# Nanobody substitutions against a DUF3489 domain-containing protein

The target is a DUF3489 domain-containing protein from an uncultured Roseobacter sp.

Target sequence: MTITHSSNQRTGVSGRARARPTRQAELRKLLARKSGASIAQIQKTFGWQPHTVRAAISAQRKSGSVIVRSKTDKGSMYRIVEESGSQ

Starting nanobody (both chains are numbered sequentially): EVQLVESGGGLVQAGGSLRLSCAASGRTSSISAMGWFRQAPGKERTFVARIKWASGSTYYADSVKGRFTISRDNAKNTVYLQMNSLKPEDTAIYYCAAALRGELDGVFEYWGQGTQVTVSS

Co-folded model of the target and the binder:
Amino acid sequence: MTITHSSNQRTGVSGRARARPTRQAELRKLLARKSGASIAQIQKTFGWQPHTVRAAISAQRKSGSVIVRSKTDKGSMYRIVEESGSQ
Amino acid sequence: EVQLVESGGGLVQAGGSLRLSCAASGRTSSISAMGWFRQAPGKERTFVARIKWASGSTYYADSVKGRFTISRDNAKNTVYLQMNSLKPEDTAIYYCAAALRGELDGVFEYWGQGTQVTVSS
Repeated sequence: MTITHSSNQRTGVSGRARARPTRQAELRKLLARKSGASIAQIQKTFGWQPHTVRAAISAQRKSGSVIVRSKTDKGSMYRIVEESGSQ
Repeated sequence: EVQLVESGGGLVQAGGSLRLSCAASGRTSSISAMGWFRQAPGKERTFVARIKWASGSTYYADSVKGRFTISRDNAKNTVYLQMNSLKPEDTAIYYCAAALRGELDGVFEYWGQGTQVTVSS
């Protein structure tokens, strides 16, 4: 599989299978920090537009993670507080 | 907006039980899930349990499985936490939380004021 990415194109297809570590796994690690991450921090880390960041957070939640949003003096922070096995 | 009001906290002896309630008001038709979190003194707020509003599907933190039960009454827009076999380690402020449908559907972002639960030995 050719992996130059992120991509090649958008949207309707996120997360195609690849040989390298997935961006979902990297995002999960970032969101699992005690401080969580803001939309802007995720944008900077992954090079994504805000709507892509929001879609990626939604995918984490749909995979079973419990996610909270907290207001801080640095803006809204999103954090995974429980990683469910899903199903 | 959604407003959440908890009740039912208090002082109880180890081995005892309490039932917490949380009533939601405001734009409650958009609620996709409700849940309970807790914060012990000096610690981070941690997850306790959540219930998906439409399906009634529940999920619990390992530390409370078998002892706590989350339930809901959709007609009253109220979520409950039945806490049995309480231990001193369960002492915390318990917060109700709600997640709404929307762009970040299912993310918990509305919080109640918290209710204190103190379990004495």

All structures and binding outcomes here are computed estimates, and none has been measured.

## 1. V107M + E109D

In the starting design, the first reference, CDR3 residue Val107 contacts target Ile67, Val68, Arg69 and Tyr78, while Glu109 forms a salt bridge with target Arg69. Hypothetically, would V107M + E109D leave this nanobody worse at binding the target, or better?

Prediction: Much worse. The candidate cannot be placed reliably on the target. Methionine may be too long for valine's space, or aspartate too short to reach the arginine.

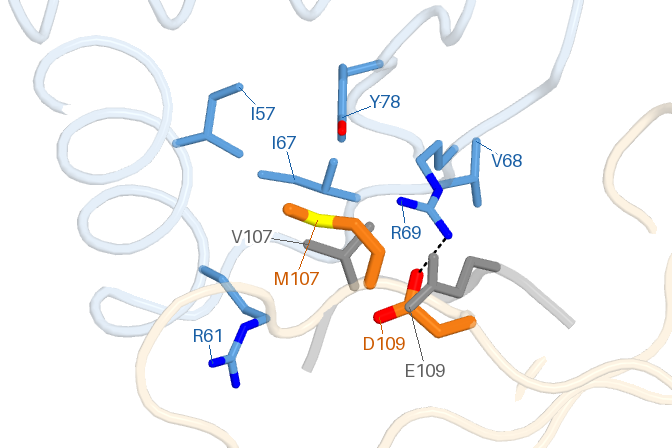
V107M + E109D near target Ile67, Val68, Arg69 and Tyr78, with old side chains gray, new ones orange and target residues blue. Dashes in these pictures mark polar contacts in a single prediction; some don't hold up in repeat predictions, and the text doesn't count them.

## 2. L104G + F108Y

In CDR3, Leu104 rests against target Arg54, Ile57 and Tyr78. Phe108 covers target Val66 and Val68 and pairs backbone to backbone with Ile67 and Arg69. Does L104G + F108Y give a stronger or weaker binder?

Prediction: Far weaker. No dependable binding geometry emerges. Glycine removes a hydrophobic side chain and loosens the loop, a plausible cause that this pair alone cannot establish.

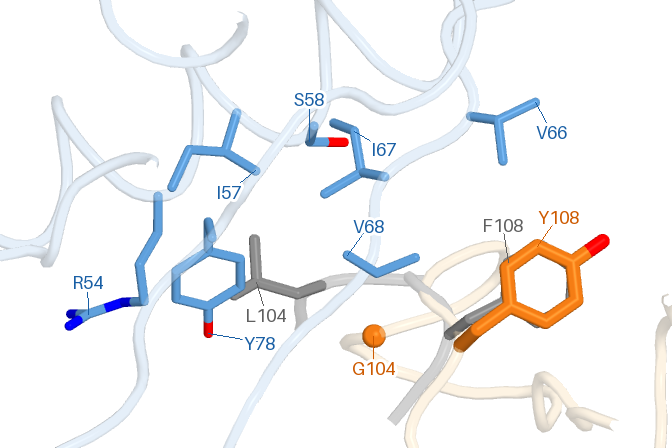
L104G + F108Y near target Arg54, Ile57, Val66, Val68 and Tyr78.

## 3. Y59T + D105W + E109S

Tyr59 in CDR2 touches target Glu82 and Ser84. Asp105 in CDR3 holds target Arg61 through a salt bridge and a backbone hydrogen bond, and Glu109 pairs with target Arg69. Is the complex more or less stable with Y59T + D105W + E109S?

Prediction: About equally stable. Thr59 makes no lasting contact and both salt bridges disappear, but Trp105 keeps the backbone bond and Ser109 still touches target Arg69. These charge pairs appear dispensable.

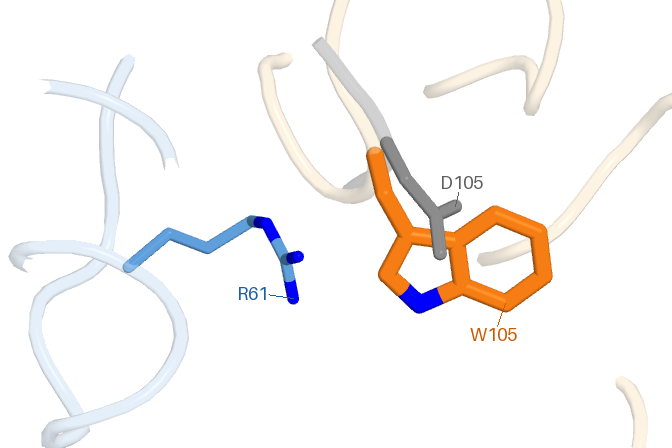
D105W beside target Arg61.

## 4. F108Y

The binder's Phe108 lies over target Val66 and Val68. What is the likely effect of F108Y alone?

Prediction: No real change. Tyrosine preserves the ring contacts and backbone pairing. Elsewhere, binder Phe37 reaches target Val66 and binder Tyr59 hydrogen-bonds to target Glu82. This tolerance points to L104G as the problem in candidate 2.

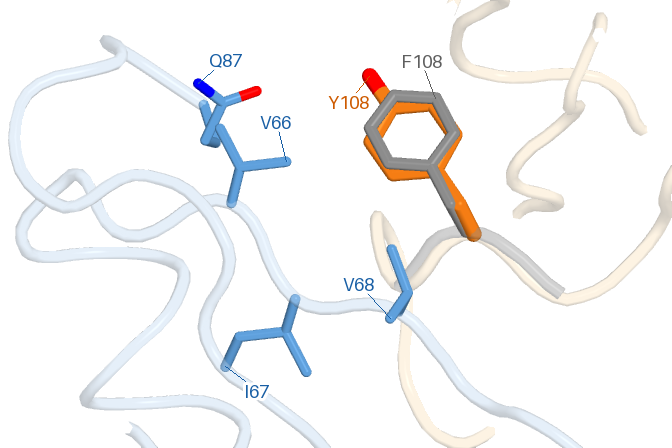
F108Y near target Val66, Ile67 and Val68.

## 5. Y59T + F108K

Binder Tyr59 meets target Glu82 and Ser84, and Phe108 shields the target's Val66 and Val68. Would Y59T + F108K help or hurt binding?

Prediction: It hurts badly, leaving the binding mode uncertain. Since Y59T is tolerated in candidate 3, lysine is the likelier cause: burying a charge against valines is costly.

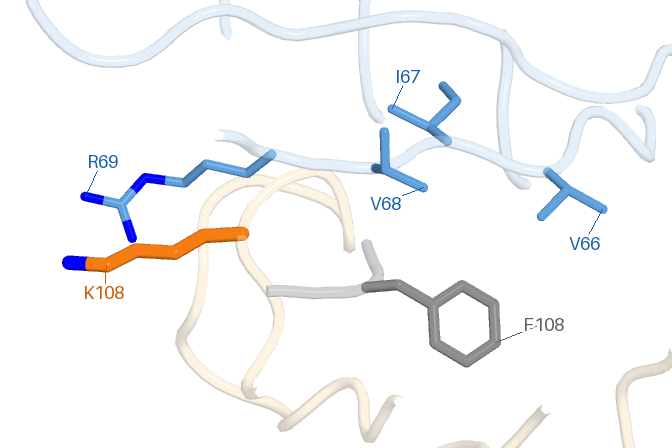
F108K, laid onto the reference's pose, near target Val66, Ile67, Val68 and Arg69.

## 6. L104D + G106K

Leu104 contacts target Arg54, Ile57 and Tyr78, while its CDR3 neighbour Gly106 only grazes target Arg61 and Ile67. Is the binder stronger or weaker with L104D + G106K?

Prediction: Much weaker, with no trustworthy placement. Aspartate probably suits the hydrophobic spot by target Ile57 poorly, and lysine may repel target Arg61.

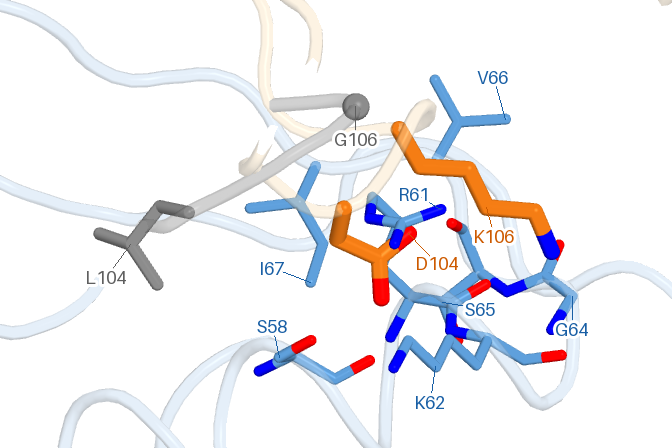
L104D + G106K, laid onto the reference's pose, near target Ser58, Arg61, Lys62 and Ile67.

## 7. G106Q

The binder's Gly106 brushes target Arg61 and Ile67. Does G106Q stabilize or destabilize the complex?

Prediction: Neither, to any real degree. Gln106 settles against target Arg61, while binder Tyr59 and the backbone of Tyr60 pick up target Gln87. There seems to be room for a side chain here, but added contacts need not bring a gain.

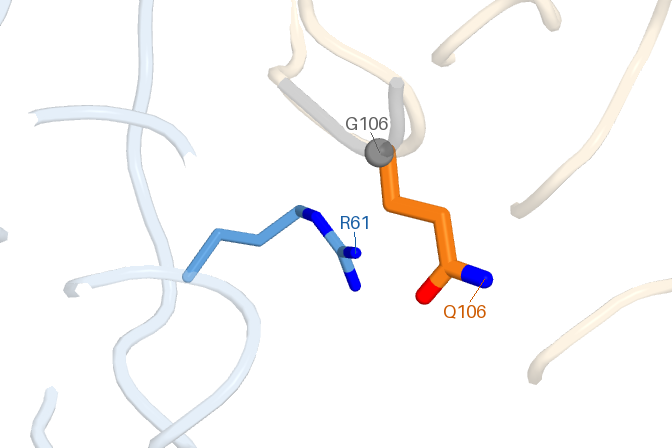
G106Q beside target Arg61.

## 8. F108T

Binder Phe108 sets its ring against target Val66 and Val68. What is F108T likely to do?

Prediction: Cause a large loss in binding. The complex is no longer modelled convincingly. Threonine could in principle make the same backbone bonds, so its small, polar side chain probably covers the valines inadequately.

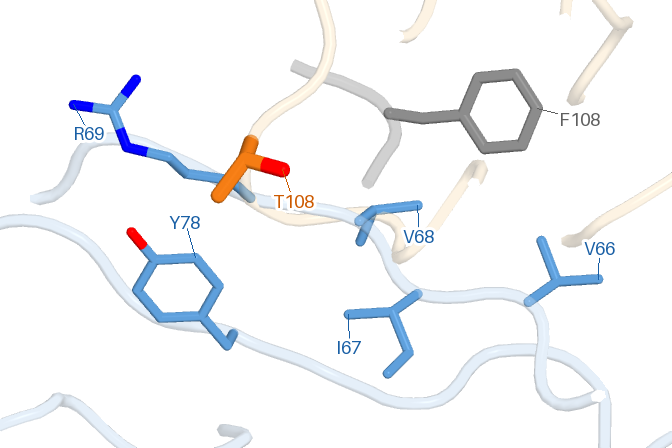
F108T, laid onto the reference's pose, near target Val66, Val68 and Arg69.

## 9. D105E

Asp105 engages target Arg61 through both its charge and its backbone. Would D105E bind better or worse?

Prediction: Neither. Glu105 keeps the backbone hydrogen bond but loses the salt bridge, despite its matching charge. The backbone again looks like the part that matters.

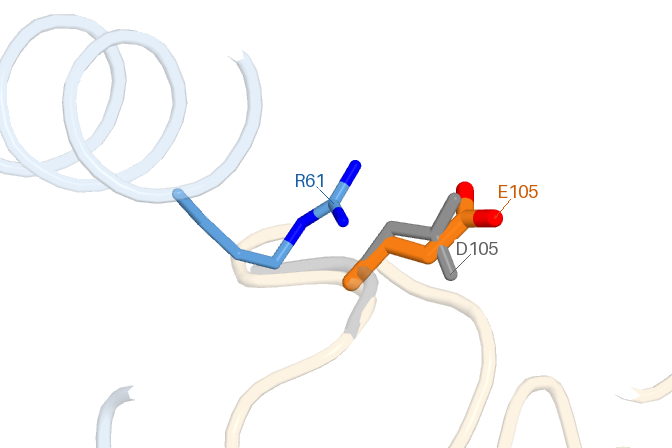
D105E beside target Arg61.

## 10. L104Y + E109D

Leu104 nestles among target Arg54, Ile57 and Tyr78, and Glu109 pairs with target Arg69. Does L104Y + E109D strengthen or weaken binding?

Prediction: It weakens binding greatly, and no clear arrangement is found. Tyrosine may be too bulky for leucine's site. However, E109D also appears in candidate 1, so it remains a suspect.

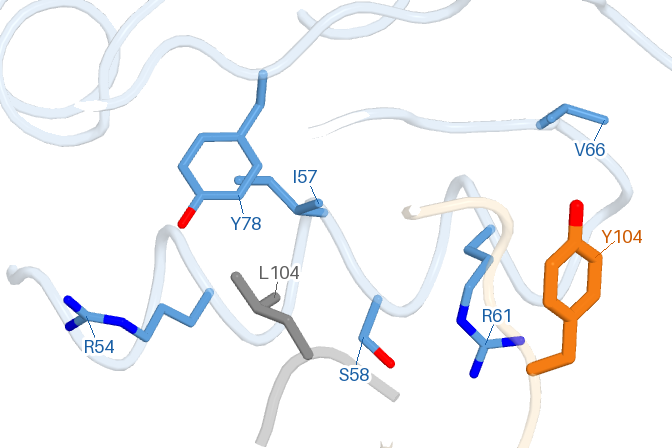
L104Y, laid onto the reference's pose, near target Arg54, Ile57 and Tyr78.

## 11. Y59H + D105A

Tyr59 lies along target Glu82 and Ser84, and Asp105 forms a salt bridge with target Arg61. Is the complex more or less stable with Y59H + D105A?

Prediction: About as stable. His59 touches target Glu82 and Ser86, hydrogen-bonding to the former and to the latter's backbone. Ala105 retains only the backbone bond to target Arg61. Polar contacts near the target's tail may be too exposed to add much.

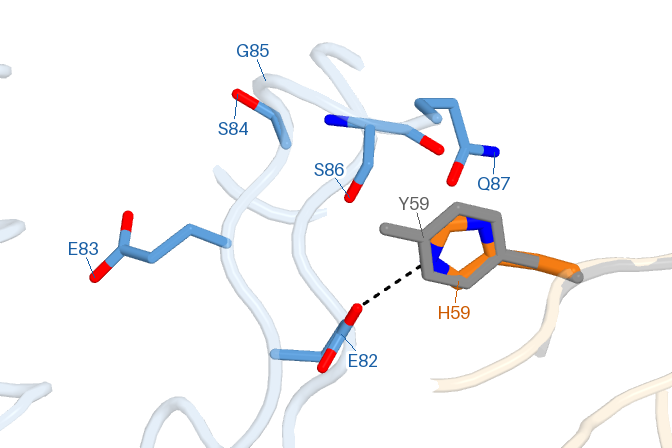
Y59H near target Glu82, Ser84 and Ser86.

## 12. F108I

Phe108 spans target Val66 and Val68 while its backbone bonds to target Ile67 and Arg69. What is the likely effect of F108I?

Prediction: Little change. Ile108 gives up target Val66 but keeps Val68 and the backbone pairing, and binder Tyr59 gains a hydrogen bond to target Ser84. A sizeable hydrophobic side chain can evidently serve without a ring.

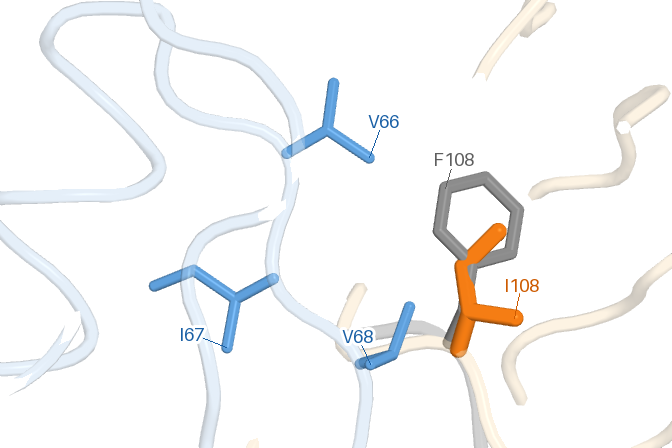
F108I near target Val66, Ile67 and Val68.

## 13. L104D + D105Y + F108V

Leu104 sits against target Arg54, Ile57 and Tyr78, Asp105 against Arg61, and Phe108 against Val66 and Val68. Would L104D + D105Y + F108V improve or worsen binding?

Prediction: Worsen it sharply. The nanobody finds no reliable position. Aspartate at 104, shared with candidate 6, is a likely contributor, and valine may be too small at 108.

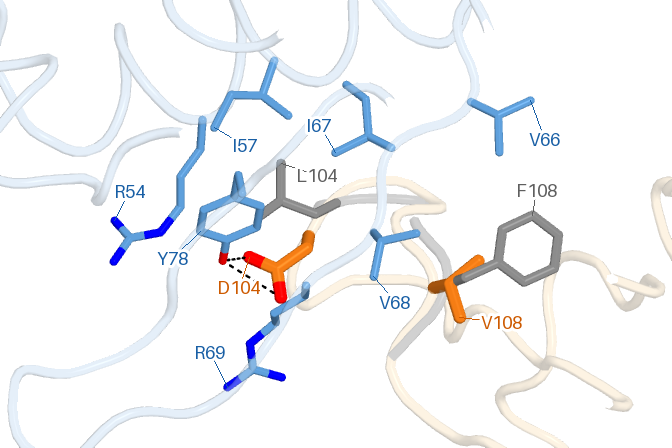
L104D + F108V near target Arg54, Ile57, Val66, Val68 and Tyr78.

## 14. Y59M

Binder Tyr59 contacts target Glu82 and Ser84. Does Y59M make a stronger or weaker binder?

Prediction: Stronger. Met59 keeps both contacts and also reaches target Val66. Its flexible, nonpolar chain probably extends the hydrophobic interface in a way that tyrosine, threonine and histidine do not. This candidate becomes the reference.

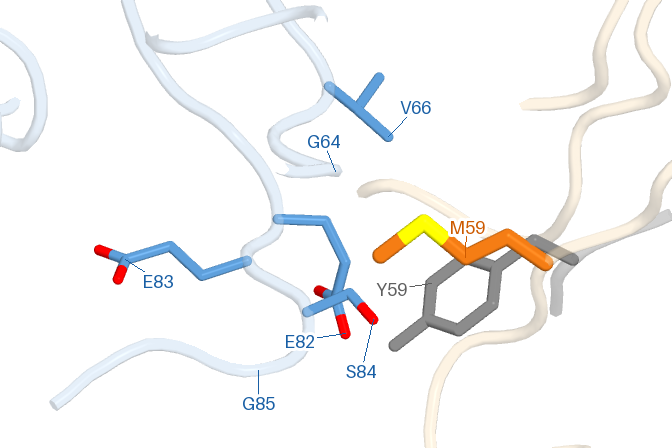
Y59M near target Val66, Glu82 and Ser84.

## 15. L104I + D105S + F108I

In the new reference, Leu104 touches target Arg54, Ile57 and Tyr78, Asp105 bonds through its backbone to target Arg61, and Phe108 covers target Val66 and Val68. Does L104I + D105S + F108I raise or lower the complex's stability?

Prediction: It raises it. Ile104 adds target Ser58 to leucine's contacts, Ser105 keeps the backbone bond, and Ile108 keeps target Val68 and the backbone pairing. Framework Glu44 loses contact with target Lys34. A closer fit at 104 is plausible, though no substitution can be credited separately. All three enter the reference.

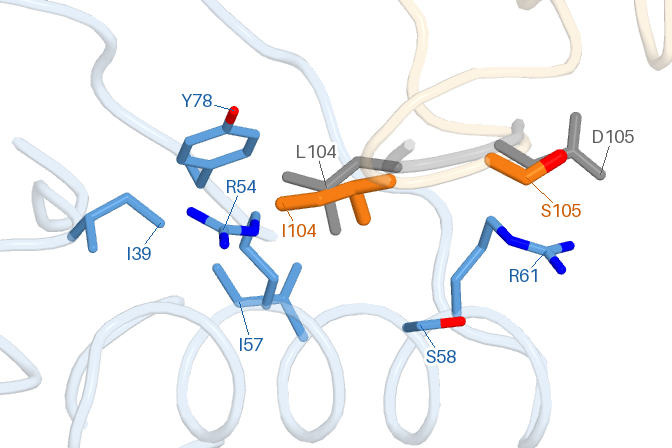
L104I + D105S near target Arg54, Ile57, Ser58, Arg61 and Tyr78.

## 16. I104L + V107F + I108L

Ile104 contacts target Arg54, Ile57, Ser58 and Tyr78, Val107 contacts target Ile67, Arg69 and Tyr78, and Ile108 rests on target Val68. What is the likely effect of I104L + V107F + I108L?

Prediction: A large loss, with no credible docking. Leucine at 104 is tolerated in earlier designs, so suspicion falls on the others. Phenylalanine may overcrowd position 107, or leucine may have the wrong shape at 108.

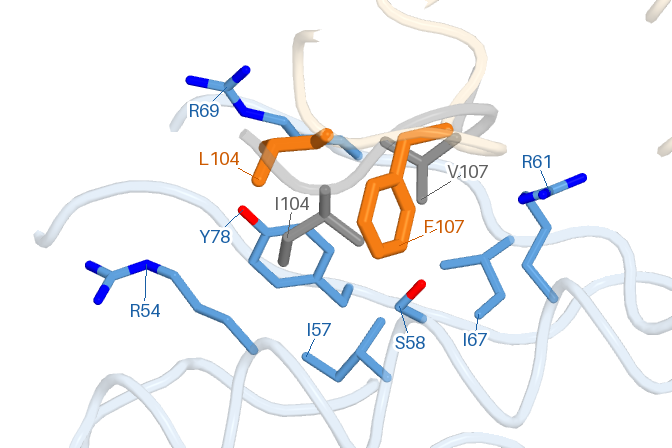
I104L + V107F near target Ile57, Ile67, Arg69 and Tyr78.

## 17. L100G + S105T

Leu100 in CDR3 has no persistent target contact, and the backbone of Ser105 bonds to target Arg61. Would L100G + S105T bind better or worse?

Prediction: Better. Gly100 remains off the target and Thr105 keeps the same bond, so the contacts do not explain the gain. A change in the loop's preferred shape is one possibility. Both substitutions join the reference.

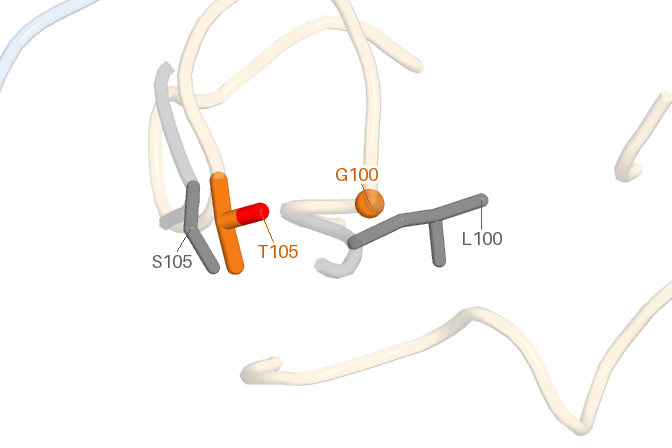
L100G + S105T, with no target residue close enough to be drawn.

## 18. M59Y + G106N

Met59 touches target Val66 and Glu82, while Gly106 skims target Arg61. Is the binder stronger or weaker with M59Y + G106N?

Prediction: Far weaker. Tyr59 loses both contacts and only brushes target Ser84 and Gly85, while Asn106 leans on target Arg61. Undoing Y59M probably contributes, but asparagine may also disturb the loop. The reference stays.

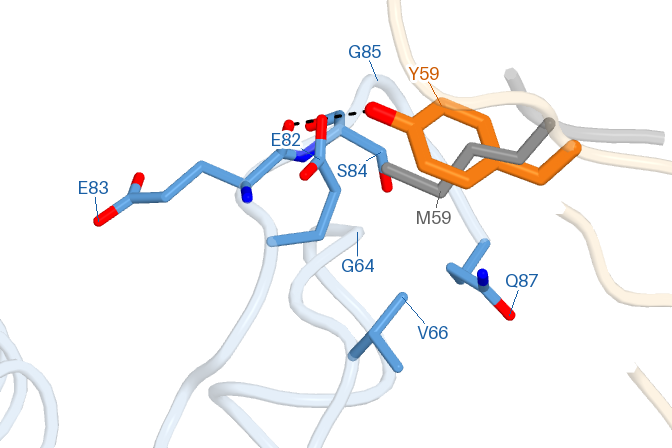
M59Y near target Val66, Glu82, Ser84 and Gly85.

## What the target asks of a binder

The best design is candidate 17, carrying Y59M + L100G + L104I + D105T + F108I. It has a confidently modelled interface and is predicted to bind far better than the start.

Final sequence: EVQLVESGGGLVQAGGSLRLSCAASGRTSSISAMGWFRQAPGKERTFVARIKWASGSTMYADSVKGRFTISRDNAKNTVYLQMNSLKPEDTAIYYCAAAGRGEITGVIEYWGQGTQVTVSS

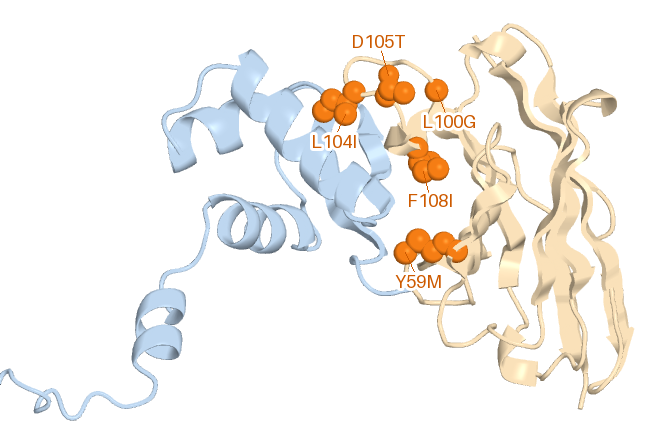
The final complex, with the target pale blue, the binder pale orange and side chains that differ from the start as orange spheres.

The predictions favor a CDR3 that pairs its backbone with the target's Ile67 to Arg69 strand and supplies well-fitting hydrophobic side chains. Binder position 108 accepts isoleucine, phenylalanine or tyrosine over target Val68. Position 104 suits isoleucine or leucine against target Ile57 and Tyr78, and 107 is best left as valine. In CDR2, methionine at 59 is favored, probably for reaching target Val66. Framework Phe37, Phe47 and Trp111, never varied, complete the cover over target Val66, Val68 and Val81.

Position 105 bonds to target Arg61 through its backbone and tolerates varied side chains. The best design has threonine there and glycines at 100 and 106. Its Glu44, Glu103 and Glu109 pair with target Arg79, Arg54 and Arg69, respectively, though the last bridge appears optional and the others are untested.

The predictions argue against threonine at 108. With less certainty, because the substitutions come in combinations, they also disfavor lysine at 108, glycine, aspartate or tyrosine at 104, larger residues at 107 and aspartate at 109.